How does an antibody hold a site that mixes oily, polar and charged groups and runs from a helix into a loop? The C-terminal region of this XRE family transcriptional regulator from Pandoraea poses that problem. Covering its nonpolar side chains also takes water away from their polar neighbours, which then need new partners.

Target sequence: MTIHHTHQLAILGEILIHSRHAKHLTTAELASHLNRPESFVIEYESGEYRLDLPELVDIADALGIDIVELVNLYQQRIWLSTARS

Starting antibody Fv: VH: EVQLLESGGGLVQPGGSLRLSCAASGFTYSSPGSSWVRQAPGKGLEWVSSIIIPTGTTYYADSVKGRFTISRDNSKNTLYLQMNSLRAEDTAVYYCARPVPVDNDEDRTEMVWGQGTTVTVSS VL: QAVLTQPASLSASPGASASLTCTLRSGLNVDANIIYWYQQKPGSPPQYLLRYLSDSDKQQGSGVPSRFSGSKDASANAGILLISGLQSEDEADYYCMITYNNRLVFGGGTKLTVL

The two are predicted to dock like this:
């Protein structure tokens, strides 16, 4: 089985963790705002859950992040990251 | 230890061409970003071009678009810059740059720069 | 309008602190951008110092002394490189950089003089 974008998902998760911490929210509190189980937040933050675009927009809204700025930050991290081969 | 070595610089007349190479040694990494950055004598750093992996999408500064072509040979771990229709304002030291992880920490990357190769465009 | 603006020069005494600014143009938000800092001495390529997004998301370059640190002034829309305990070896050109639309964008650089 091929797991696509494991590195990219981890980077996105990191960005979202830091954004949640900047808002002083726990994973449980954010999950409540999203009307999702806490495991959803834990899993997308770890990179184990593959967010789709509607989910990402909902998360950005809950965190007060401009989605265009989030995508730019993601690209910055991807651009200067590496993956082991 | 990661090392980048640029080559292919030299003296060329306006309108001429050069091909720069940047060979990487000491590692095998997959990186989304690889770039050329130049510095004219006495001037600051100017981004020239980037190539993004895996898509191979290329980006160019407006000052070089249509004249320069960035490419990468993954089998040789080498980055290229084909420079055509050279102008006096292209005179600079050209650096290649790519991010490299440090100390096995995936969040600790730094831009590794080569020593540079000098391009002089003059009659 | 330049994307990143740095003062052309700054002077400070040995042992003092220097605060180097990197101001993003209107329309960009410093809080949403990773600010990278590079040091360049004459005849040498630039060397990575650090990057800073926030206090919980920052990185010191390998071998870079802890007296170099990053921060931001959101009211000025600026990244800050702080160099404390200035030494004569800190005299150099300092560049900030961001990634913008898949391009590397450099500031014009600040020449730091230690006198």
């Amino acid at each position: 089985m091929t797991i696509h974008h494991t590195h990219q998902l981890a980077i996105l998760g990191e960005i979202l963790i830091h954004s949640r911490h900047a808002k002083h929210l726990t994973t449980a509190e954010l999950a409540s705002h999203l009307n999702r189980p806490e495991s959803f937040v834990i899993e997308y933050e770890s990179g184990e859950y593959r967010l789709d675009l509607p989910e990402l927009v909902d998360i950005a809204d809950a965190l007060g992040i401009d989605i265009v700025e989030l995508v730019n930050l993601y690209q910055q991290r991807i651009w200067l990251s590496t993956a082991r081969s | 230890e990661v090392q980048l070595l640029e080559s292919g610089g030299g003296l060329v007349q306006p309108g001429g061409s050069l091909r720069l190479s940047c060979a990487a040694s000491g590692f095998t990494y997959s990186s989304p970003g690889s770039s050329w950055v130049r510095q004219a004598p006495g001037k600051g750093l100017e981004w020239v071009s980037s190539i993004i992996i895996p898509t191979g999408t290329t980006y160019y500064a407006d000052s070089v678009k249509g004249r320069f072509t960035i490419s990468r040979d993954n089998s040789k771990n080498t980055l290229y810059l084909q420079m055509n229709s050279l102008r006096a304002e292209d005179t600079a030291v050209y650096y290649c740059a790519r991010p490299v992880p440090v100390d096995n920490d995936e969040d600790r990357t730094e831009m590794v720069w080569g020593q540079g190769t000098t391009v002089t465009v003059s009659s | 309008q330049a994307v990143l603006t740095q003062p052309a020069s700054l002077s400070a005494s040995p042992g003092a602190s220097a605060s180097l600014t990197c101001t993003l143009r209107s329309g960009l938000n410093v809080d949403a951008n990773i600010i990278y800092w590079y040091q360049q001495k004459p005849g040498s390529p630039p060397q990575y110092l650090l990057r800073y997004l926030s206090d919980s998301d920052k990185q010191q370059g390998s071998g870079v002394p802890s007296r170099f640190s990053g921060s931001k002034d959101a009211s000025a829309n600026a990244g800050i490189l702080l160099i404390s305990g200035l030494q004569s070896e800190d005299e150099a050109d300092y560049y900030c950089m961001i990634t913008y639309n898949n391009r590397l964008v450099f500031g014009g650089g600040t020449k730091l003089t230690v006198l």

All structures and binding outcomes described here come from computation, not measurement. Numbering is sequential along each chain shown. Binder residues carry the label VH or VL, and unlabelled residues belong to the target. Each candidate makes one swap in the working design, the best variant so far, and is compared with it.

## Candidate 1

VL Asn33, in CDR-L1, hydrogen-bonds to Asn72 and Gln76 on the target helix. What happens when VL p.Asn33Asp turns its amide into an acid?

Prediction: The swap is predicted to weaken binding and is set aside. The model finds no reliable arrangement for the complex. Aspartate cannot donate a side-chain hydrogen bond, and its charge may sit poorly in a loop that approaches Glu69.

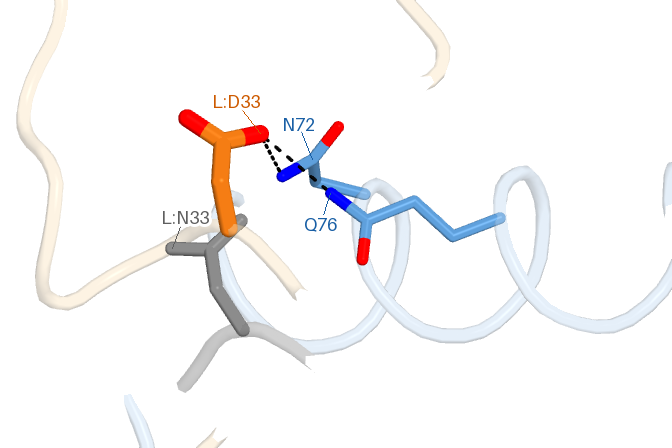
VL p.Asn33Asp, with the old side chain in gray, the new one in orange, and target Asn72 and Gln76 in blue. The close-ups each come from a single predicted structure, whose polar contacts are dashed; the text goes by what most predictions agree on, which may be fewer bonds.

## Candidate 2

VL Leu104, in CDR-L3, rests against Trp79. How does a long, charged side chain fare here in VL p.Leu104Arg?

Prediction: The predicted effect is negative, so leucine stays. The complex is too uncertain for new contacts to be described, but the tryptophan ring plausibly prefers a compact, nonpolar neighbour.

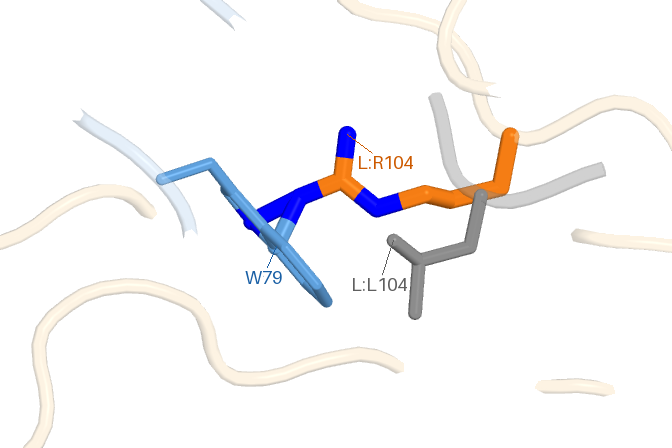
VL p.Leu104Arg beside target Trp79.

## Candidate 3

VL Thr99, in CDR-L3, lies against Gln76 and Trp79 and makes a backbone hydrogen bond to Gln76. What does the longer side chain of VL p.Thr99Gln do?

Prediction: It is predicted to improve binding, and VL Gln99 joins the working design. Glutamine keeps the same contacts, while VL Asp57 loses a hydrogen bond to His18. These contacts do not explain the gain.

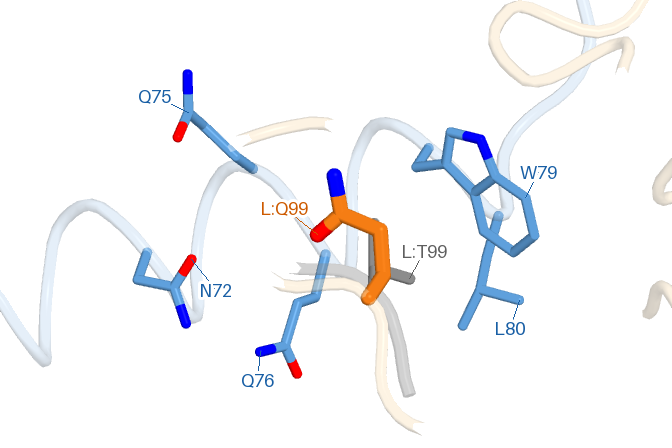
VL p.Thr99Gln among target Asn72, Gln75, Gln76, Trp79 and Leu80.

## Candidate 4

VH Thr28, in CDR-H1, hydrogen-bonds through its backbone to Ser85, the last residue of the target. What follows from VH p.Thr28His?

Prediction: The swap is predicted to be neutral, and threonine remains. Histidine keeps the bond and adds another between the two backbones. Neither uses its side chain, which may be why the ring matters little.

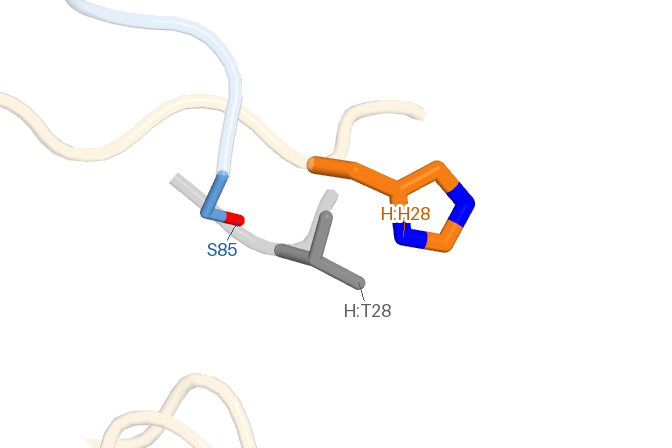
VH p.Thr28His next to target Ser85.

## Candidate 5

VL Arg51 reaches from the framework to touch Leu80. What is the effect of VL p.Arg51Pro?

Prediction: This candidate is expected to be a weaker binder and is dropped. Proline has no lasting contact with the target. VH Tyr59 now meets Trp79, but VH Ser30 loses its backbone bond to Ala83. Proline probably lacks the reach to cover Leu80 and may also disturb the framework strand.

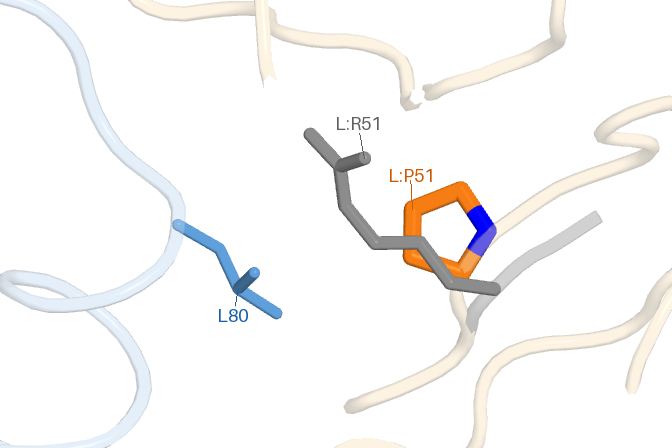
VL p.Arg51Pro with target Leu80.

## Candidate 6

VL p.Asn33Pro puts a ring in place of the amide that bonds to Asn72 and Gln76. How does the interface respond?

Prediction: The change is predicted to be deleterious, so asparagine stays. Proline only grazes Gln76, and the antibody shifts on the target. VH gains contacts with Trp79 and Ser81, but VL Asn29 leaves Glu69 and VH Thr109 loses its bond to Leu80. The amide may help set the position of the whole interface.

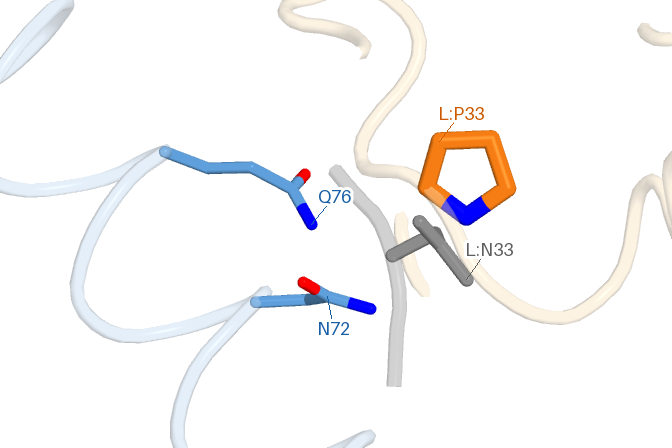
VL p.Asn33Pro near target Asn72 and Gln76.

## Candidate 7

VL Asp57, in CDR-L2, leans on His18 and forms a salt bridge with Arg77. What happens when VL p.Asp57Gly removes the side chain?

Prediction: Removal is predicted to impair binding, and aspartate is retained. Glycine holds on to neither residue. The likely cost is the loss of a negative partner for Arg77, perhaps along with a floppier loop.

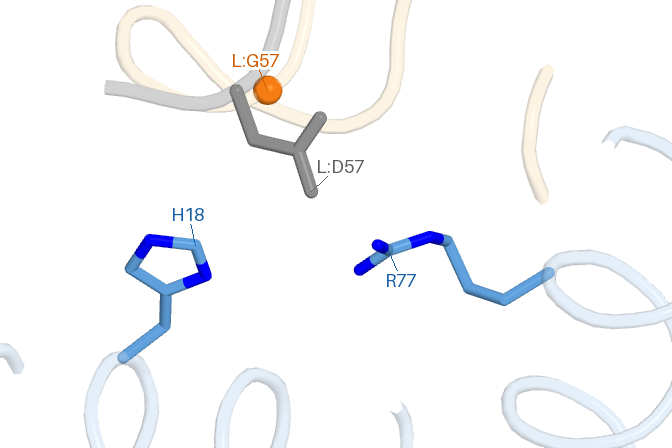
VL p.Asp57Gly with target His18 and Arg77.

## Candidate 8

VH Ser30, in CDR-H1, pairs its backbone with that of Ala83. Does the extra methyl group of VH p.Ser30Thr matter?

Prediction: The predicted effect is negligible, and the working design keeps serine. Threonine makes the same hydrogen bond, presumably because the pairing needs only main-chain atoms.

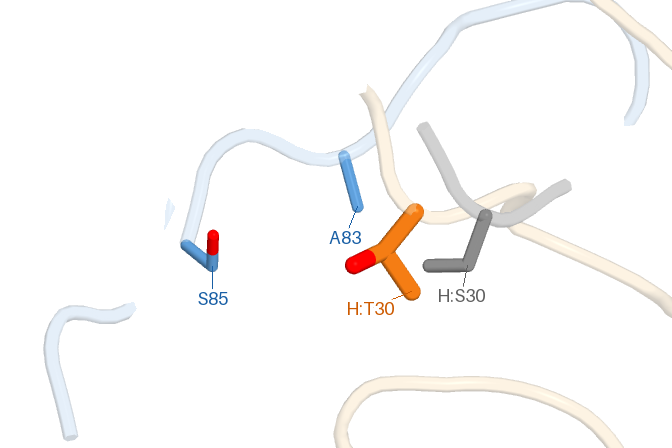
VH p.Ser30Thr alongside target Ala83 and Ser85.

## Candidate 9

VH Pro101, in CDR-H3, sits against Thr82. What comes of placing a hydroxyl here with VH p.Pro101Thr?

Prediction: Binding is expected to stay about the same, so proline remains. The new threonine hydrogen-bonds to Thr82, but VH Tyr29 loses contact with that residue and VH Ser30 loses its bond to Ala83. Gain and losses may cancel.

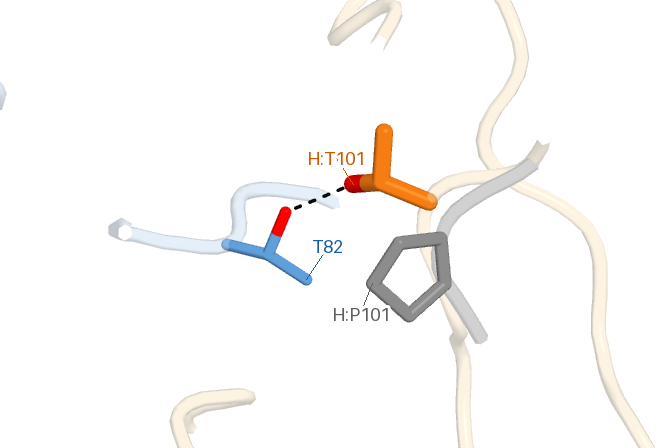
VH p.Pro101Thr beside target Thr82.

## Candidate 10

VL p.Arg51Lys exchanges the arginine touching Leu80 for another positive residue. Are the two interchangeable?

Prediction: Lysine is predicted to weaken binding and is not adopted. Like proline, it makes no stable contact with the target. Charge alone therefore seems insufficient, and arginine's length and flat guanidinium group may be what suit Leu80.

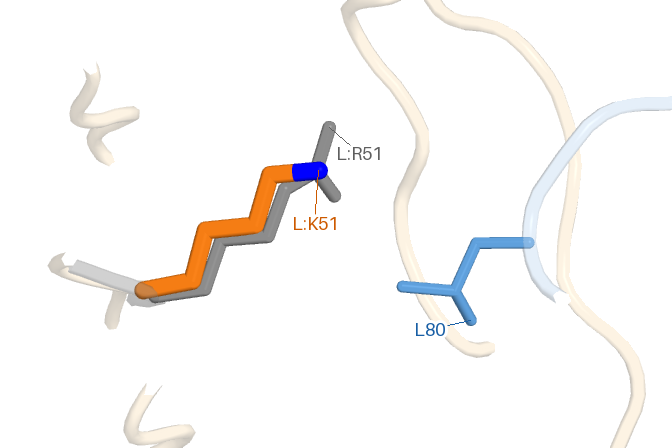
VL p.Arg51Lys with target Leu80.

## Candidate 11

VL Leu104 offers Trp79 an aliphatic surface. How does the aromatic ring of VL p.Leu104Tyr compare?

Prediction: The swap is predicted to be deleterious, leaving leucine in place. Tyrosine both touches and hydrogen-bonds to Trp79, and VH Pro32 gains contact with Thr82, so the contacts do not account for the result. As with arginine, a larger and more polar side chain may be costly to bury here.

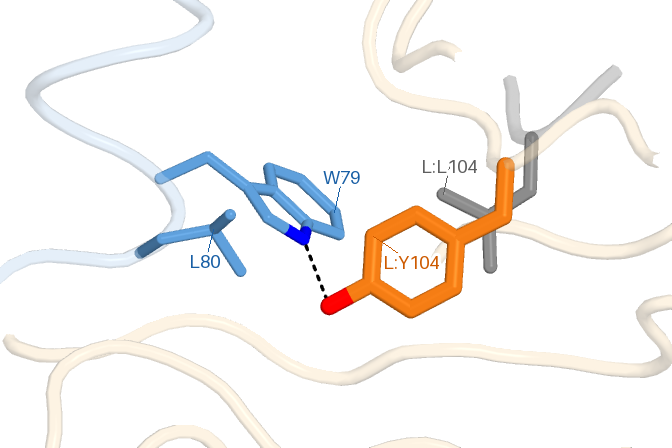
VL p.Leu104Tyr near target Trp79 and Leu80.

## Candidate 12

VH Thr28 holds Ser85 by a backbone hydrogen bond. What changes with the flexible amide of VH p.Thr28Gln?

Prediction: The predicted effect is neutral, and threonine is kept. The bond to Ser85 persists. Together with the histidine result, this suggests that the position contributes mainly its backbone.

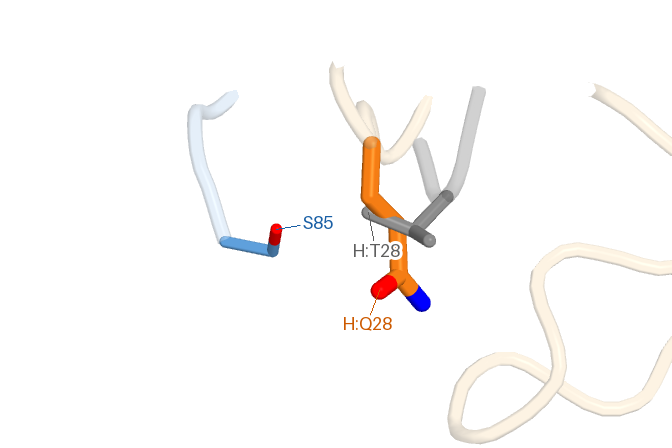
VH p.Thr28Gln next to target Ser85.

## Candidate 13

VH Thr109, in CDR-H3, hydrogen-bonds to the backbone of Leu80. What does a carboxylate do here in VH p.Thr109Asp?

Prediction: It is predicted to impair binding and is discarded. Aspartate instead lies against Ser81 and Thr82, bonding to the backbone and side chain of the latter. The antibody moves, adding VH contacts while VL Asn29 loses Glu69 and VL Asn33 loses its bond to Asn72. Unable to donate a hydrogen bond as a hydroxyl does, aspartate may draw the interface toward other partners at the expense of CDR-L1.

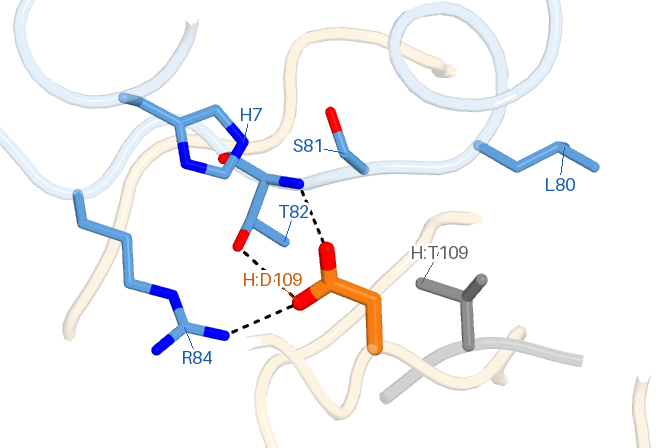
VH p.Thr109Asp among target His7, Leu80, Ser81, Thr82 and Arg84.

## Candidate 14

VH Gly33, in CDR-H1, just brushes Trp79. What results from adding a branched hydrophobic side chain with VH p.Gly33Ile?

Prediction: The predicted effect is negative, so glycine stays. Isoleucine does settle against Trp79, but VL Asn29 no longer rests on Glu69, nor VL Arg51 on Leu80. The added bulk may wedge the target away from VL.

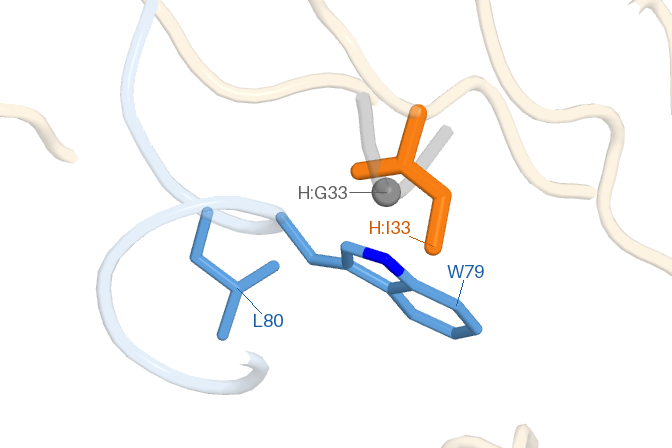
VH p.Gly33Ile beside target Trp79 and Leu80.

## Candidate 15

VL Asn33 still bonds to Asn72 and Gln76. How does VL p.Asn33Asp fare now that VL Gln99 is present?

Prediction: The candidate is again expected to be a weaker binder, and asparagine remains. This time the model shows aspartate bonding to Gln76 alone. VH picks up contacts with His7, Trp79 and Thr82, but CDR-H1 loses links to Ser81 and Ala83, and VL Asn29 stops resting on Glu69. Both aspartate results and the proline result point to a preference for a neutral amide.

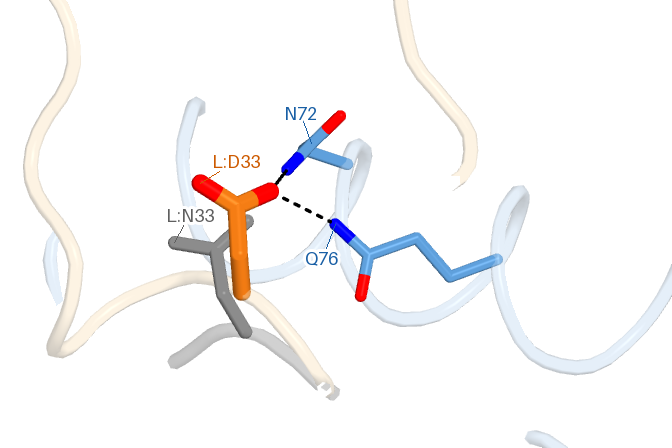
VL p.Asn33Asp with target Asn72 and Gln76.

## Candidate 16

In the working design, VH Pro32 of CDR-H1 touches Ser81. What happens with VH p.Pro32Tyr?

Prediction: The swap is predicted to strengthen binding, and VH Tyr32 is carried forward. Tyrosine lies against Ile78 and Trp79, and its backbone hydrogen-bonds to that of Ser81. The ring probably buries more nonpolar surface, while replacing proline frees a backbone NH for pairing. This one swap cannot separate the two effects.

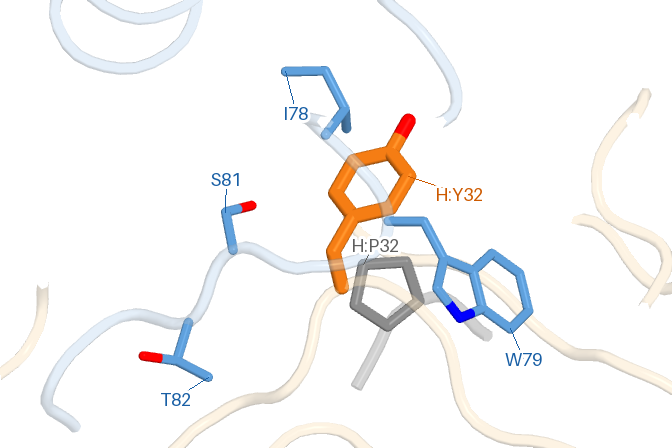
VH p.Pro32Tyr among target Ile78, Trp79, Ser81 and Thr82.

## Candidate 17

VL Leu28, in CDR-L1, makes no consistent contact with the target. Does VL p.Leu28Phe make a difference?

Prediction: The change is predicted to be beneficial and enters the working design. Phenylalanine has no consistent target contact either, yet VL Ile34 now presses against Gln76, and VL Gln99 and VL Asn102 hydrogen-bond to Gln75. The effect appears indirect, perhaps because the larger ring adjusts how CDR-L1 and CDR-L3 sit.

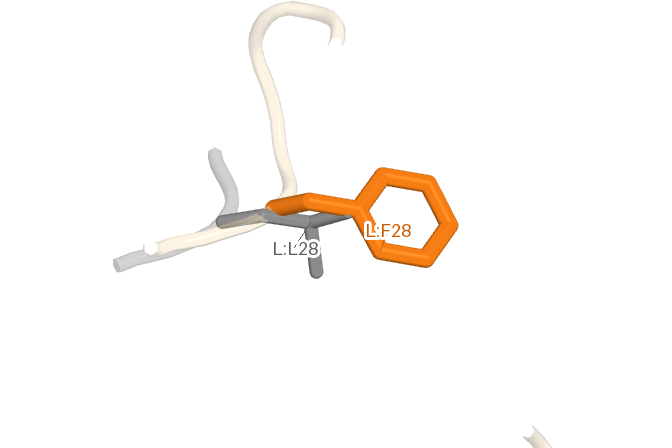
Close-up of VL p.Leu28Phe, with no target residue near enough to be drawn.

## What does this target want from a binder?

The best design combines VL p.Thr99Gln, VH p.Pro32Tyr and VL p.Leu28Phe. It is expected to be a far stronger binder than the starting antibody, although confidence in its modelled interface is only moderate.

Final design: VH: EVQLLESGGGLVQPGGSLRLSCAASGFTYSSYGSSWVRQAPGKGLEWVSSIIIPTGTTYYADSVKGRFTISRDNSKNTLYLQMNSLRAEDTAVYYCARPVPVDNDEDRTEMVWGQGTTVTVSS VL: QAVLTQPASLSASPGASASLTCTLRSGFNVDANIIYWYQQKPGSPPQYLLRYLSDSDKQQGSGVPSRFSGSKDASANAGILLISGLQSEDEADYYCMIQYNNRLVFGGGTKLTVL

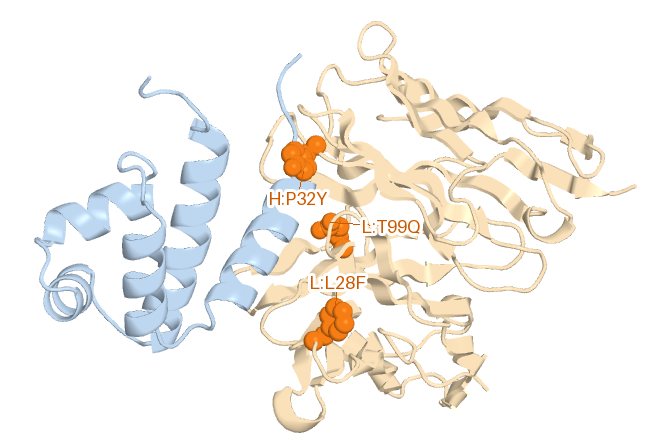
The final complex, with the target in pale blue, the binder in pale orange, and the changed side chains VH Tyr32, VL Phe28 and VL Gln99 as orange spheres.

The predictions favor a close fit around Trp79 and Leu80. That means an aromatic residue at VH 32, a compact nonpolar leucine at VL 104, glycine at VH 33 and the reach of arginine at VL 51. VH Ser50, VH Ile52, VH Pro99 and VL Tyr36 also line this patch, though no swap tests them.

Along the helix, they favor matched polar partners: a neutral amide at VL 33 for Gln76, an acid at VL 57 for Arg77, and glutamine at VL 99, which bonds to Gln75 once VL Phe28 is present. From Leu80 into the terminal loop, much of the hold is on the target's backbone, through VH Thr109 and the main chain of CDR-H1. VH positions 28, 30 and 101 tolerate the swaps tried without gaining from them.

The predictions disfavor aspartate at VL 33 or VH 109, proline at VL 33, shorter side chains at VL 51 or VL 57, and extra bulk at VH 33 or VL 104. Several of these swaps add a contact in one place while others vanish, so each is best judged across the whole interface.